Biochemist: The target is a DUF1307 domain-containing protein from Erysipelotrichaceae, or possibly one domain of it, and the binder is a nanobody.

Target: MKKLMVIMALCMMMVGCNSDDHEMVCTYKKDKDKGTITVRYSGDKIKQLQFDATQYIDSDLLDEVGEKDFEAYWRKNVEAYNKEGVSVDSAYDKETRMASMQIDVSLDQLKDRNYSDFYLNDNLSLKSFKKRVEDQLNYTCK

Starting nanobody: EVQLVESGGGVVQPGGSLRLSCVASRIIKDNDPFAWYRQTPGNQRDWLATIFNEEHTYYADSVKGRFTVSRDNAKNTVYLQMNSLRPEDTALYYCRDHRENYWGQGTLVTVSS

The two are predicted to dock like this:
């Protein structure tokens, strides 16, 4: 519920949405893990990606590494994506043991052509992206 | 379905070294956490080491400084280098995939003169 509101708020706050752009939403769920990729595109060209993922962290792992060290690790792991054209956020909820990340990629602002980090090809093809996340990451896109 | 296959166990004298391998049947990604445990008959499994990546490794006090966990993602393999082995290190050694929550079948290490 809180993550759905954050996704909706990010979309409403984003500069550059126009009437010719379309949206595809990809979802993944396995056990307690879930992910959503929201794709804004025009024709076959992707213009923006929003990744939102939540992962359950088992208690044995937390006992092994320590909860404070895990939180610092998780924050640093997600922050490594932060650059011009990419904004990131991370959280860890101690009560539920859910670690979450949000990554927003604005392709028109992205100077670094390291597209493979986001499952993109050089043409920013929607068709290629959809096939890749469905085949390799078990997402379902609508 | 994930399978983990440990190998590299055997008989070694005190002070000796062994390197254990754990091969995963899936592509392992950077930061997928894997761990090593050991177990003696009639006891619970003891945690030894956990690895997220080469810069983030964690060790139980009993093996710190003697054991080193590492990984080679290109080979889908996690390693445990065990140095300065002692008779009390004799056990069945398991790796664990913390992301998929699977265990291997174990590899036996015997430290005996």
């Amino acid at each position: 519920m809180k993550k759905l509101m954050v996704i909706m708020a990010l979309c409403m706050m984003m500069v550059g949405c126009n009437s010719d752009d379309h949206e595809m939403v990809c979802t993944y769920k396995k056990d307690k893990d879930k992910g959503t990729i929201t794709v804004r595109y025009s024709g076959d060209k992707i213009k923006q990606l929003q990744f939102d993922a939540t992962q359950y962290i088992d208690s044995d792992l937390l006992d092994e590494v320590g909860e404070k060290d895990f939180e610092a690790y998780w924050r640093k792991n997600v922050e490594a994506y932060n650059k011009e054209g990419v904004s990131v956020d991370s959280a860890y909820d101690k009560e539920t043991r859910m670690a979450s990340m949000q990554i927003d990629v604005s392709l028109d602002q992205l100077k670094d052509r390291n597209y493979s980090d986001f499952y993109l090809n050089d043409n920013l093809s929607l068709k290629s992206f959809k096939k890749r996340v469905e085949d390799q990451l078990n997402y379902t896109c609508k | 379905e994930v399978q983990l296959v440990e190998s590299g166990g055997g008989v070694v004298q005190p002070g000796g070294s062994l390197r254990l391998s754990c091969v995963a049947s899936r592509i392992i990604k950077d930061n997928d956490p894997f761990a090593w445990y050991r177990q003696t008959p009639g006891n619970q499994r003891d945690w030894l080491a956990t690895i997220f990546n080469e810069e983030h490794t964690y060790y139980a006090d009993s093996v710190k400084g003697r054991f080193t966990v590492s990984r080679d993602n290109a080979k889908n393999t996690v390693y445990l280098q065990m140095n300065s082995l002692r008779p009390e290190d004799t056990a069945l050694y398991y790796c664990r995939d913390h992301r998929e929550n699977y265990w291997g079948q174990g590899t036996l290490v015997t430290v005996s003169s």

How do they sit together?

Structural biologist: Nothing here rests on measurement; structures and outcomes alike are predictions. Numbering is sequential along each chain, without an antibody scheme.

The nanobody covers a mostly helical surface. Its Phe52, in CDR2, lies against the target's hydrophobic Leu61, Val65, Phe70 and Tyr73. Its Thr50 and His98, with framework Tyr37 and Trp47, hydrogen-bond to the target's Glu64. In CDR1, Asn31 hydrogen-bonds to target Tyr73 and Asn77. In CDR3, Arg96 and Glu100 form salt bridges with target Asp60 and Lys30 respectively, and Arg99 hydrogen-bonds to target Gln55.

Biochemist: With that nanobody as the incumbent, what do the mutations K29Y, D30E and F52L do together?

Structural biologist: The mutant ranks higher and becomes the incumbent. Leu52 keeps the target's Val65 and Tyr73 but gives up Leu61 and Phe70, while Tyr29 and Glu30 in CDR1 find no lasting partner. The binder's Arg96 gains a salt bridge to target Asp58. The contacts don't reveal which mutation is responsible.

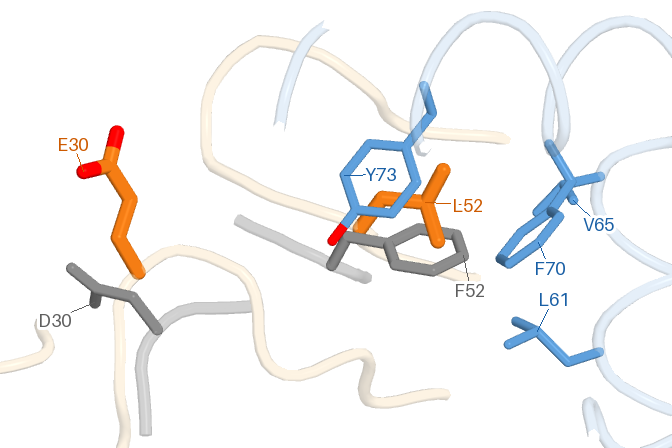
F52L and D30E near target Leu61, Val65, Phe70 and Tyr73, with old side chains gray, new ones orange and target residues blue. Here and below, any dashes link polar atoms that lie close in one sampled model; the text counts only contacts that most of the models share.

Biochemist: What about N31A, L52V and N101Q?

Structural biologist: That ranks lower. Ala31 still touches the target's Asn77 but loses the hydrogen bonds to it and Tyr73, and the shorter Val52 only grazes target Val65. Gln101 in CDR3 reaches target Asp58, which apparently doesn't compensate.

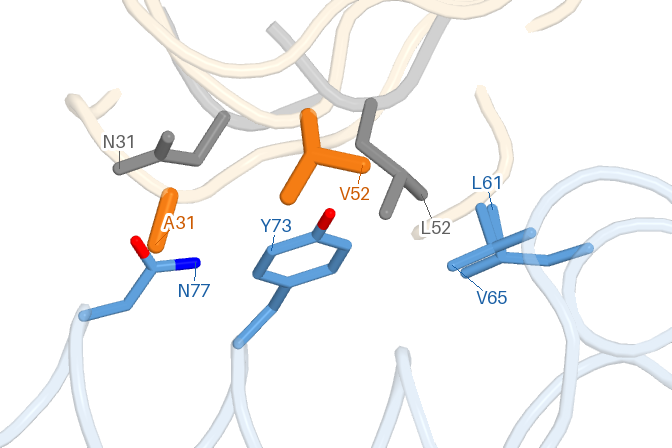
N31A and L52V with target Leu61, Val65, Tyr73 and Asn77.

Biochemist: And N31I with T50S and Y58M?

Structural biologist: They are expected to hurt badly. Ile31 lacks asparagine's hydrogen bonds. In CDR2, Ser50 still bonds to target Glu64 but, without threonine's methyl, loses target Val65. Met58 keeps Val65 and drops target Asp69. Any of these losses could contribute.

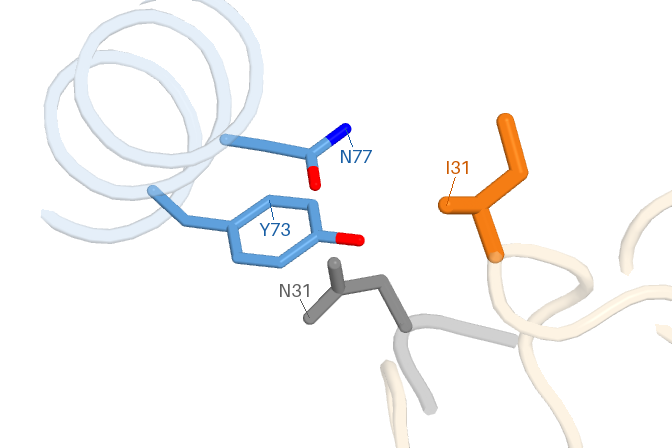
N31I beside target Tyr73 and Asn77.

Biochemist: How does H56W fare?

Structural biologist: It ranks higher, so the new incumbent carries it. His56 in CDR2 has no stable contact in the previous incumbent, whereas tryptophan lies against the target's Asp69, Ala72 and Tyr73. The larger indole probably spans the gap and buries helix surface that histidine leaves exposed.

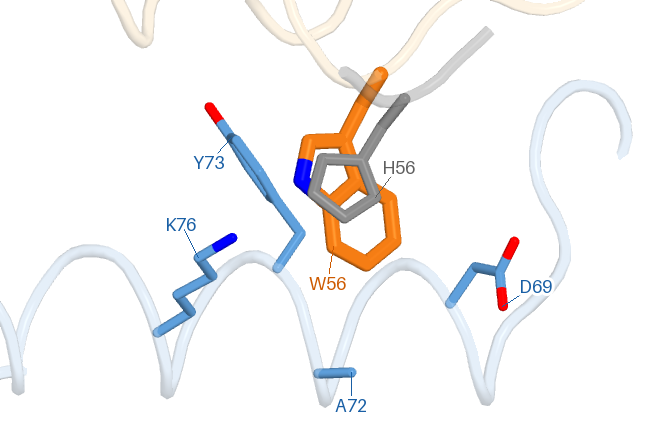
H56W with target Asp69, Ala72, Tyr73 and Lys76.

Biochemist: What does Y58M do alone?

Structural biologist: This mutant ranks lower. The binder's Tyr58 rests on target Val65 and Asp69 and hydrogen-bonds to the latter. Methionine touches both without that bond, and the salt bridge from binder Glu55 to target Lys76 disappears. A flexible chain may support CDR2 less well than a flat ring.

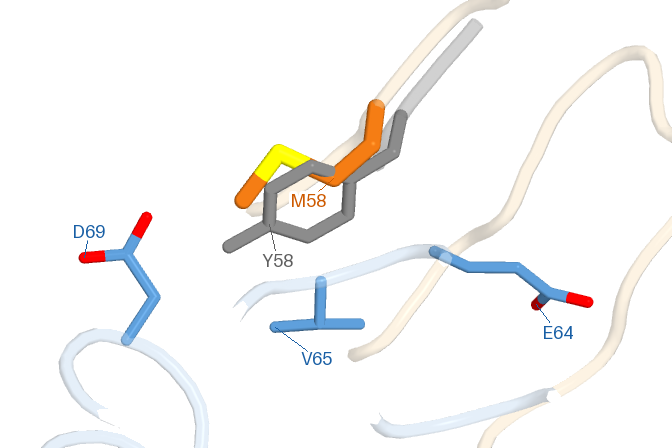
Y58M with target Glu64, Val65 and Asp69.

Biochemist: Suppose T50M, E55L and Y58F come together.

Structural biologist: The ranking falls sharply, and the nanobody binds in a different predicted pose. Met50 trades the hydrogen bond to target Glu64 for contact with Leu61. Leu55, unable to form a salt bridge, meets target Tyr81, and Phe58 moves to target Tyr73. With everything rearranged, no one mutation can be blamed.

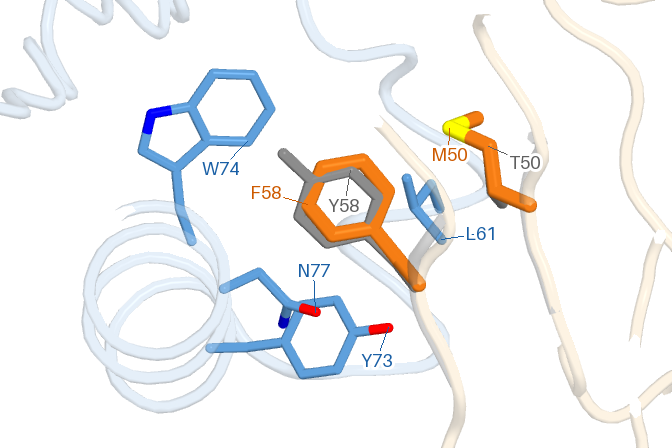
Y58F and T50M in superposed binders, with target Leu61, Tyr73, Trp74 and Asn77.

Biochemist: What happens with P33D in CDR1?

Structural biologist: The rank is essentially unchanged, and the incumbent stays. Aspartate touches target Leu61 as proline does. The binder's Asn31 loses its hydrogen bonds, while its Asn53 and the backbone of Glu30 pick up target Tyr73, so gains and losses may cancel.

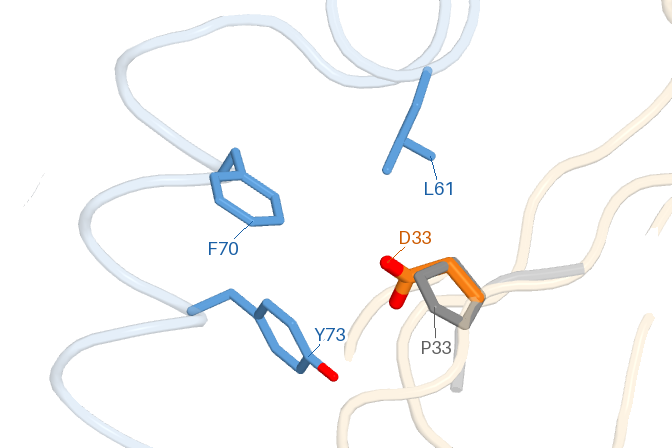
P33D near target Leu61, Phe70 and Tyr73.

Biochemist: And the combination of P33V, T50M and H98W?

Structural biologist: It ranks far lower, with no reliable placement on the target. There are no new contacts to interpret, but the incumbent's Thr50 and His98 both hydrogen-bond to target Glu64. Putting bulkier, more hydrophobic side chains at both plausibly disrupts that polar cluster.

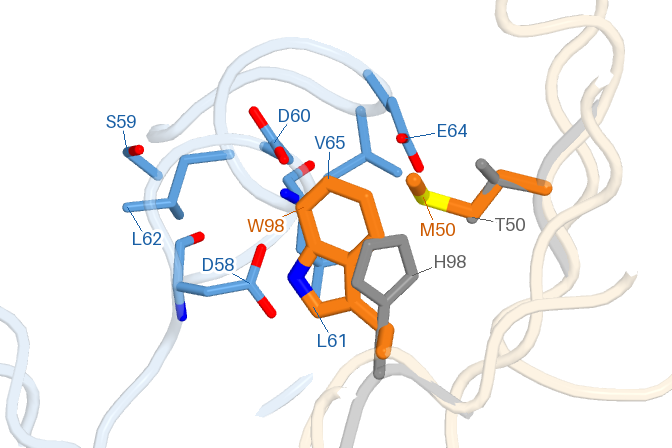
H98W and T50M overlaid beside target Asp58, Asp60, Leu61, Glu64 and Val65.

Biochemist: How about Y58D?

Structural biologist: Aspartate is expected to hurt. It loses tyrosine's contacts with target Val65 and Asp69 and merely brushes Glu64. A short, negative side chain seems a poor match for a valine flanked by acidic residues.

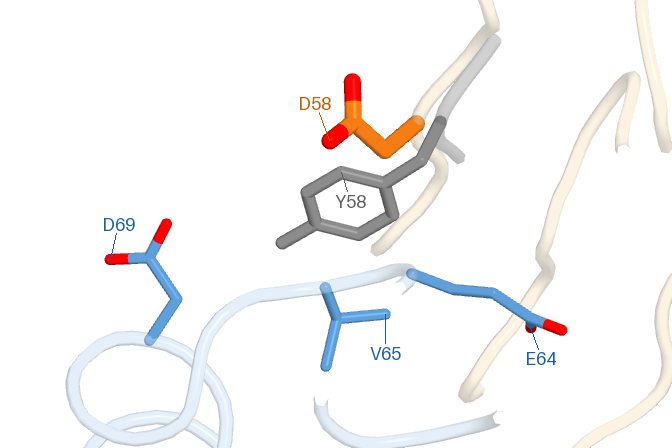
Y58D with target Glu64, Val65 and Asp69.

Biochemist: Where does L52H land?

Structural biologist: Far below the incumbent. The pose shifts, and histidine leaves the target's Val65 and Tyr73, scarcely reaching Gln55 and Leu61. The binder's Asn31 loses its hydrogen bonds, while its Tyr29 settles on target Asp135, Gln136 and Asn138. The hydrophobic patch probably accommodates a polar ring poorly.

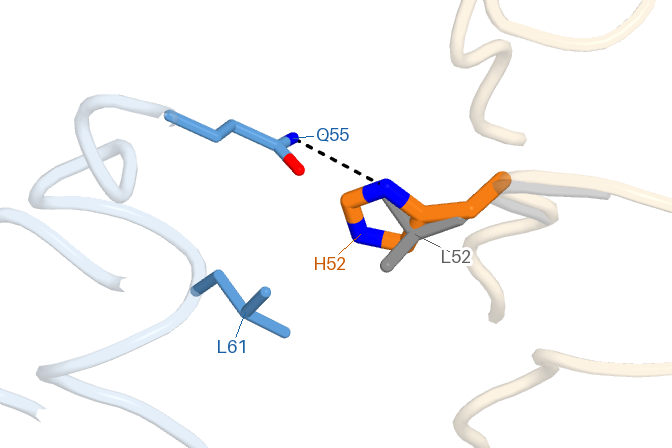
L52H in superposed binders, with target Gln55 and Leu61.

Biochemist: What of T50I, L52F and Y58S?

Structural biologist: Together they rank much lower, and no trustworthy pose emerges. Isoleucine lacks the hydroxyl that bonds to target Glu64, and serine lacks the ring that covers target Val65. Those are likelier causes than Phe52, which the starting nanobody accommodates, though the mutant doesn't separate them.

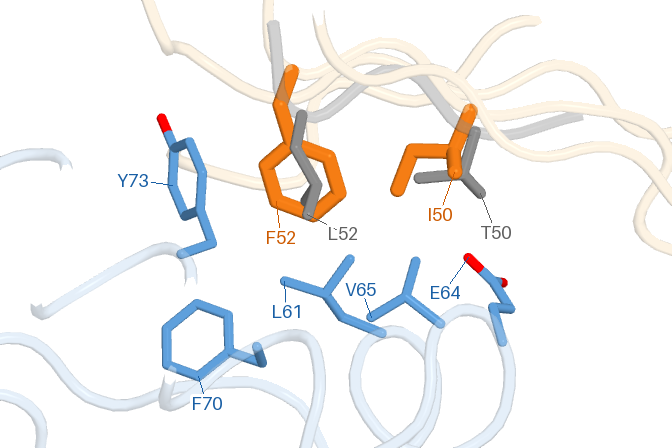
L52F and T50I with target Leu61, Glu64, Val65, Phe70 and Tyr73.

Biochemist: And Y58L?

Structural biologist: Leucine ranks lower. It keeps target Val65 but loses Asp69; the binder's Thr50 also slips off Val65, and its Glu55 loses the salt bridge. Hydrophobicity alone appears insufficient here.

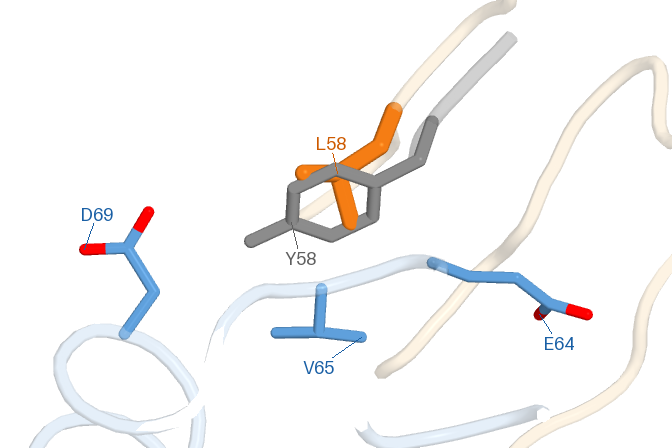
Y58L with target Glu64, Val65 and Asp69.

Biochemist: What is predicted for A35K, at the end of CDR1?

Structural biologist: It is expected to hurt. Alanine hardly reaches target Glu64, and lysine forms a salt bridge with it. But the binder's Tyr37 loses its hydrogen bond to that glutamate, and its Pro33 and Thr50 lose target Leu61 and Val65 respectively. Lysine seems to crowd a site that is already well supplied with partners.

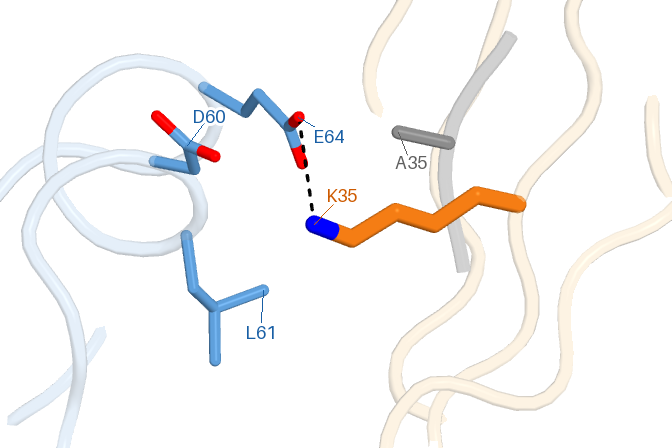
A35K with target Asp60, Leu61 and Glu64.

Biochemist: What does L52S do?

Structural biologist: The mutant ranks far lower and has no dependable pose. Small, polar serine presumably cannot replace leucine's hydrophobic contact with the target's Val65 and Tyr73.

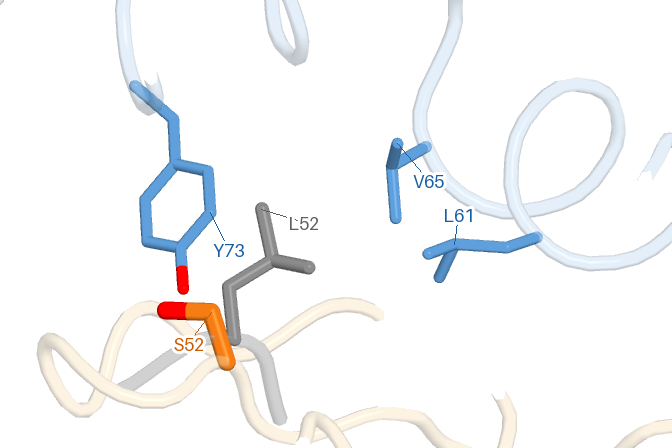
L52S overlaid beside target Leu61, Val65 and Tyr73.

Biochemist: How do Y29W, N31F and L52W fare?

Structural biologist: They rank lower, in a shifted pose. Trp29 finds target Tyr119, Phe31 finds target Tyr81 and Met101, and Trp52 finds target Leu61, Phe70 and Trp74. Gone are the hydrogen bonds of binder Asn31 and the salt bridge of binder Glu55. The added bulk may displace the nanobody from a better fit.

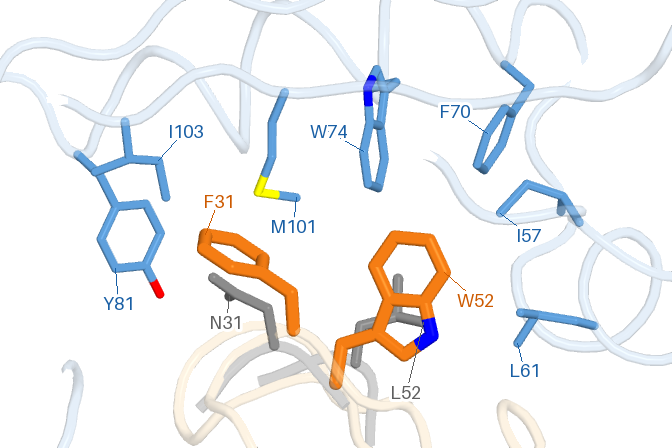
L52W and N31F in superposed binders, with target Leu61, Phe70, Trp74, Tyr81 and Met101.

Biochemist: And D32F in CDR1?

Structural biologist: It ranks about level, leaving the incumbent in place. Aspartate only skims target Tyr73, whereas phenylalanine rests against target Gln55 and Trp74. Why the extra contact brings no benefit is unclear.

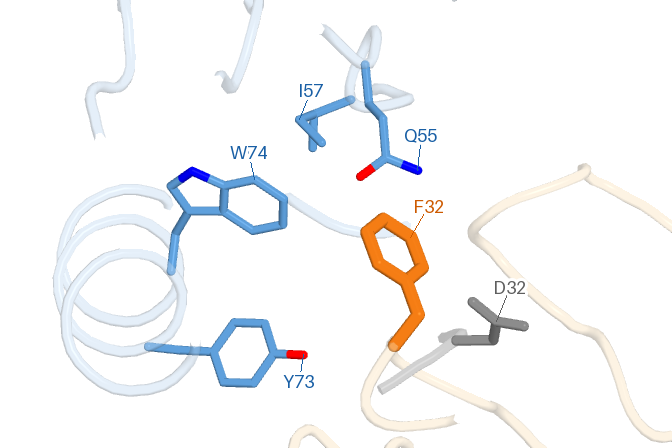
D32F with target Gln55, Ile57, Tyr73 and Trp74.

Biochemist: What about H98I in CDR3?

Structural biologist: That is expected to hurt severely. Histidine hydrogen-bonds to the target's Asp58 and Glu64 while lying against Asp60 and Leu61. Isoleucine retains only Leu61, and the binder's Pro33 and Arg96 lose packing too. This acidic site appears to need a hydrogen-bond donor.

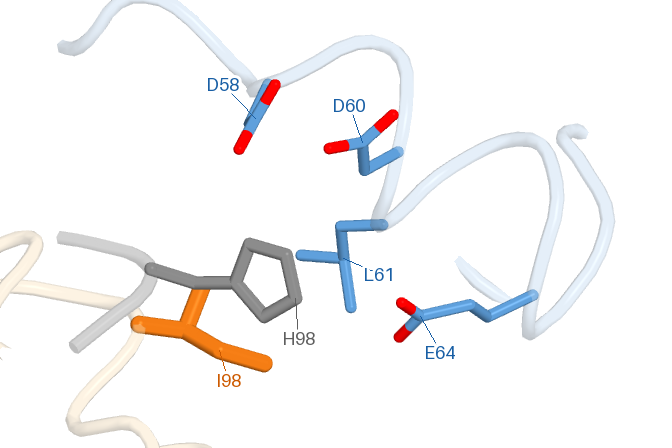
H98I with target Asp58, Asp60, Leu61 and Glu64.

Biochemist: How does Y58F do alone?

Structural biologist: It ranks higher and becomes the incumbent. Phenylalanine stays on target Val65 and Asp69 without the hydrogen bond, and the binder's Leu52 gains target Leu61. Since methionine, leucine and aspartate all rank below tyrosine, the ring seems to be what matters. The contacts don't settle why removing the hydroxyl helps.

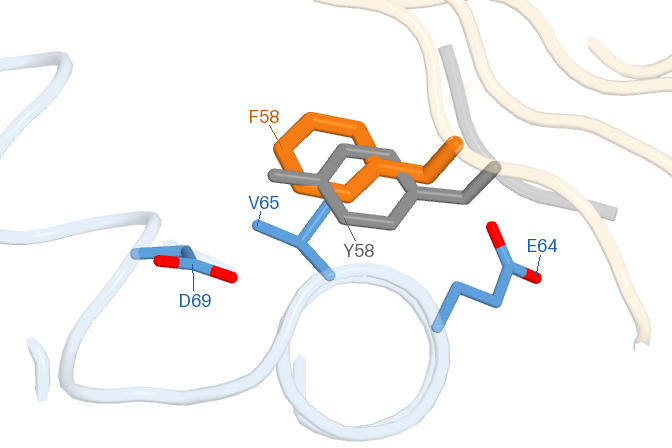
Y58F with target Glu64, Val65 and Asp69.

Biochemist: Which design comes out on top?

Structural biologist: That one, carrying K29Y, D30E, F52L, H56W and Y58F. It ranks far above the start, though confidence in its predicted interface is only moderate.

Final nanobody: EVQLVESGGGVVQPGGSLRLSCVASRIIYENDPFAWYRQTPGNQRDWLATILNEEWTFYADSVKGRFTVSRDNAKNTVYLQMNSLRPEDTALYYCRDHRENYWGQGTLVTVSS

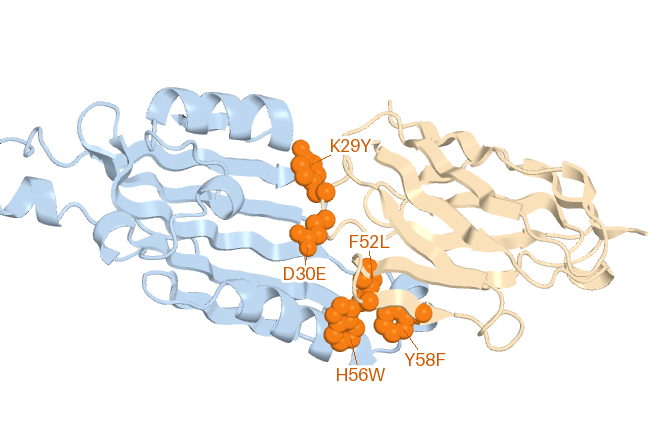
The whole final complex, with the target pale blue, the binder pale orange and side chains that differ from the start as orange spheres.

Biochemist: So what does this target want from a binder?

Structural biologist: The predictions favor hydrophobic CDR2 side chains over its helical patch. Binder position 52 suits leucine, against target Leu61, Val65 and Tyr73. Position 56 suits tryptophan, against target Ala72, Tyr73 and Lys76. Position 58 favors an aromatic ring, preferably phenylalanine, over target Val65 and Asp69.

They also favor hydrogen-bond donors around the target's Glu64, supplied by binder His98, Thr50 and Tyr37. The evidence is clearest for His98, since Thr50 changes only in combinations and Tyr37 is untested. Binder Asn31 also looks worth keeping, again judging from combinations. The salt bridges of binder Arg96 and Glu100 persist but are never probed, while positions 32 and 33 each tolerate a very different side chain.

The things to avoid are polar residues at binder position 52, nonaromatic ones at 58, a purely hydrophobic one at 98 and lysine at 35. Extra bulk or a new salt bridge is not favored when it costs the contacts already around the target's Glu64 and Val65.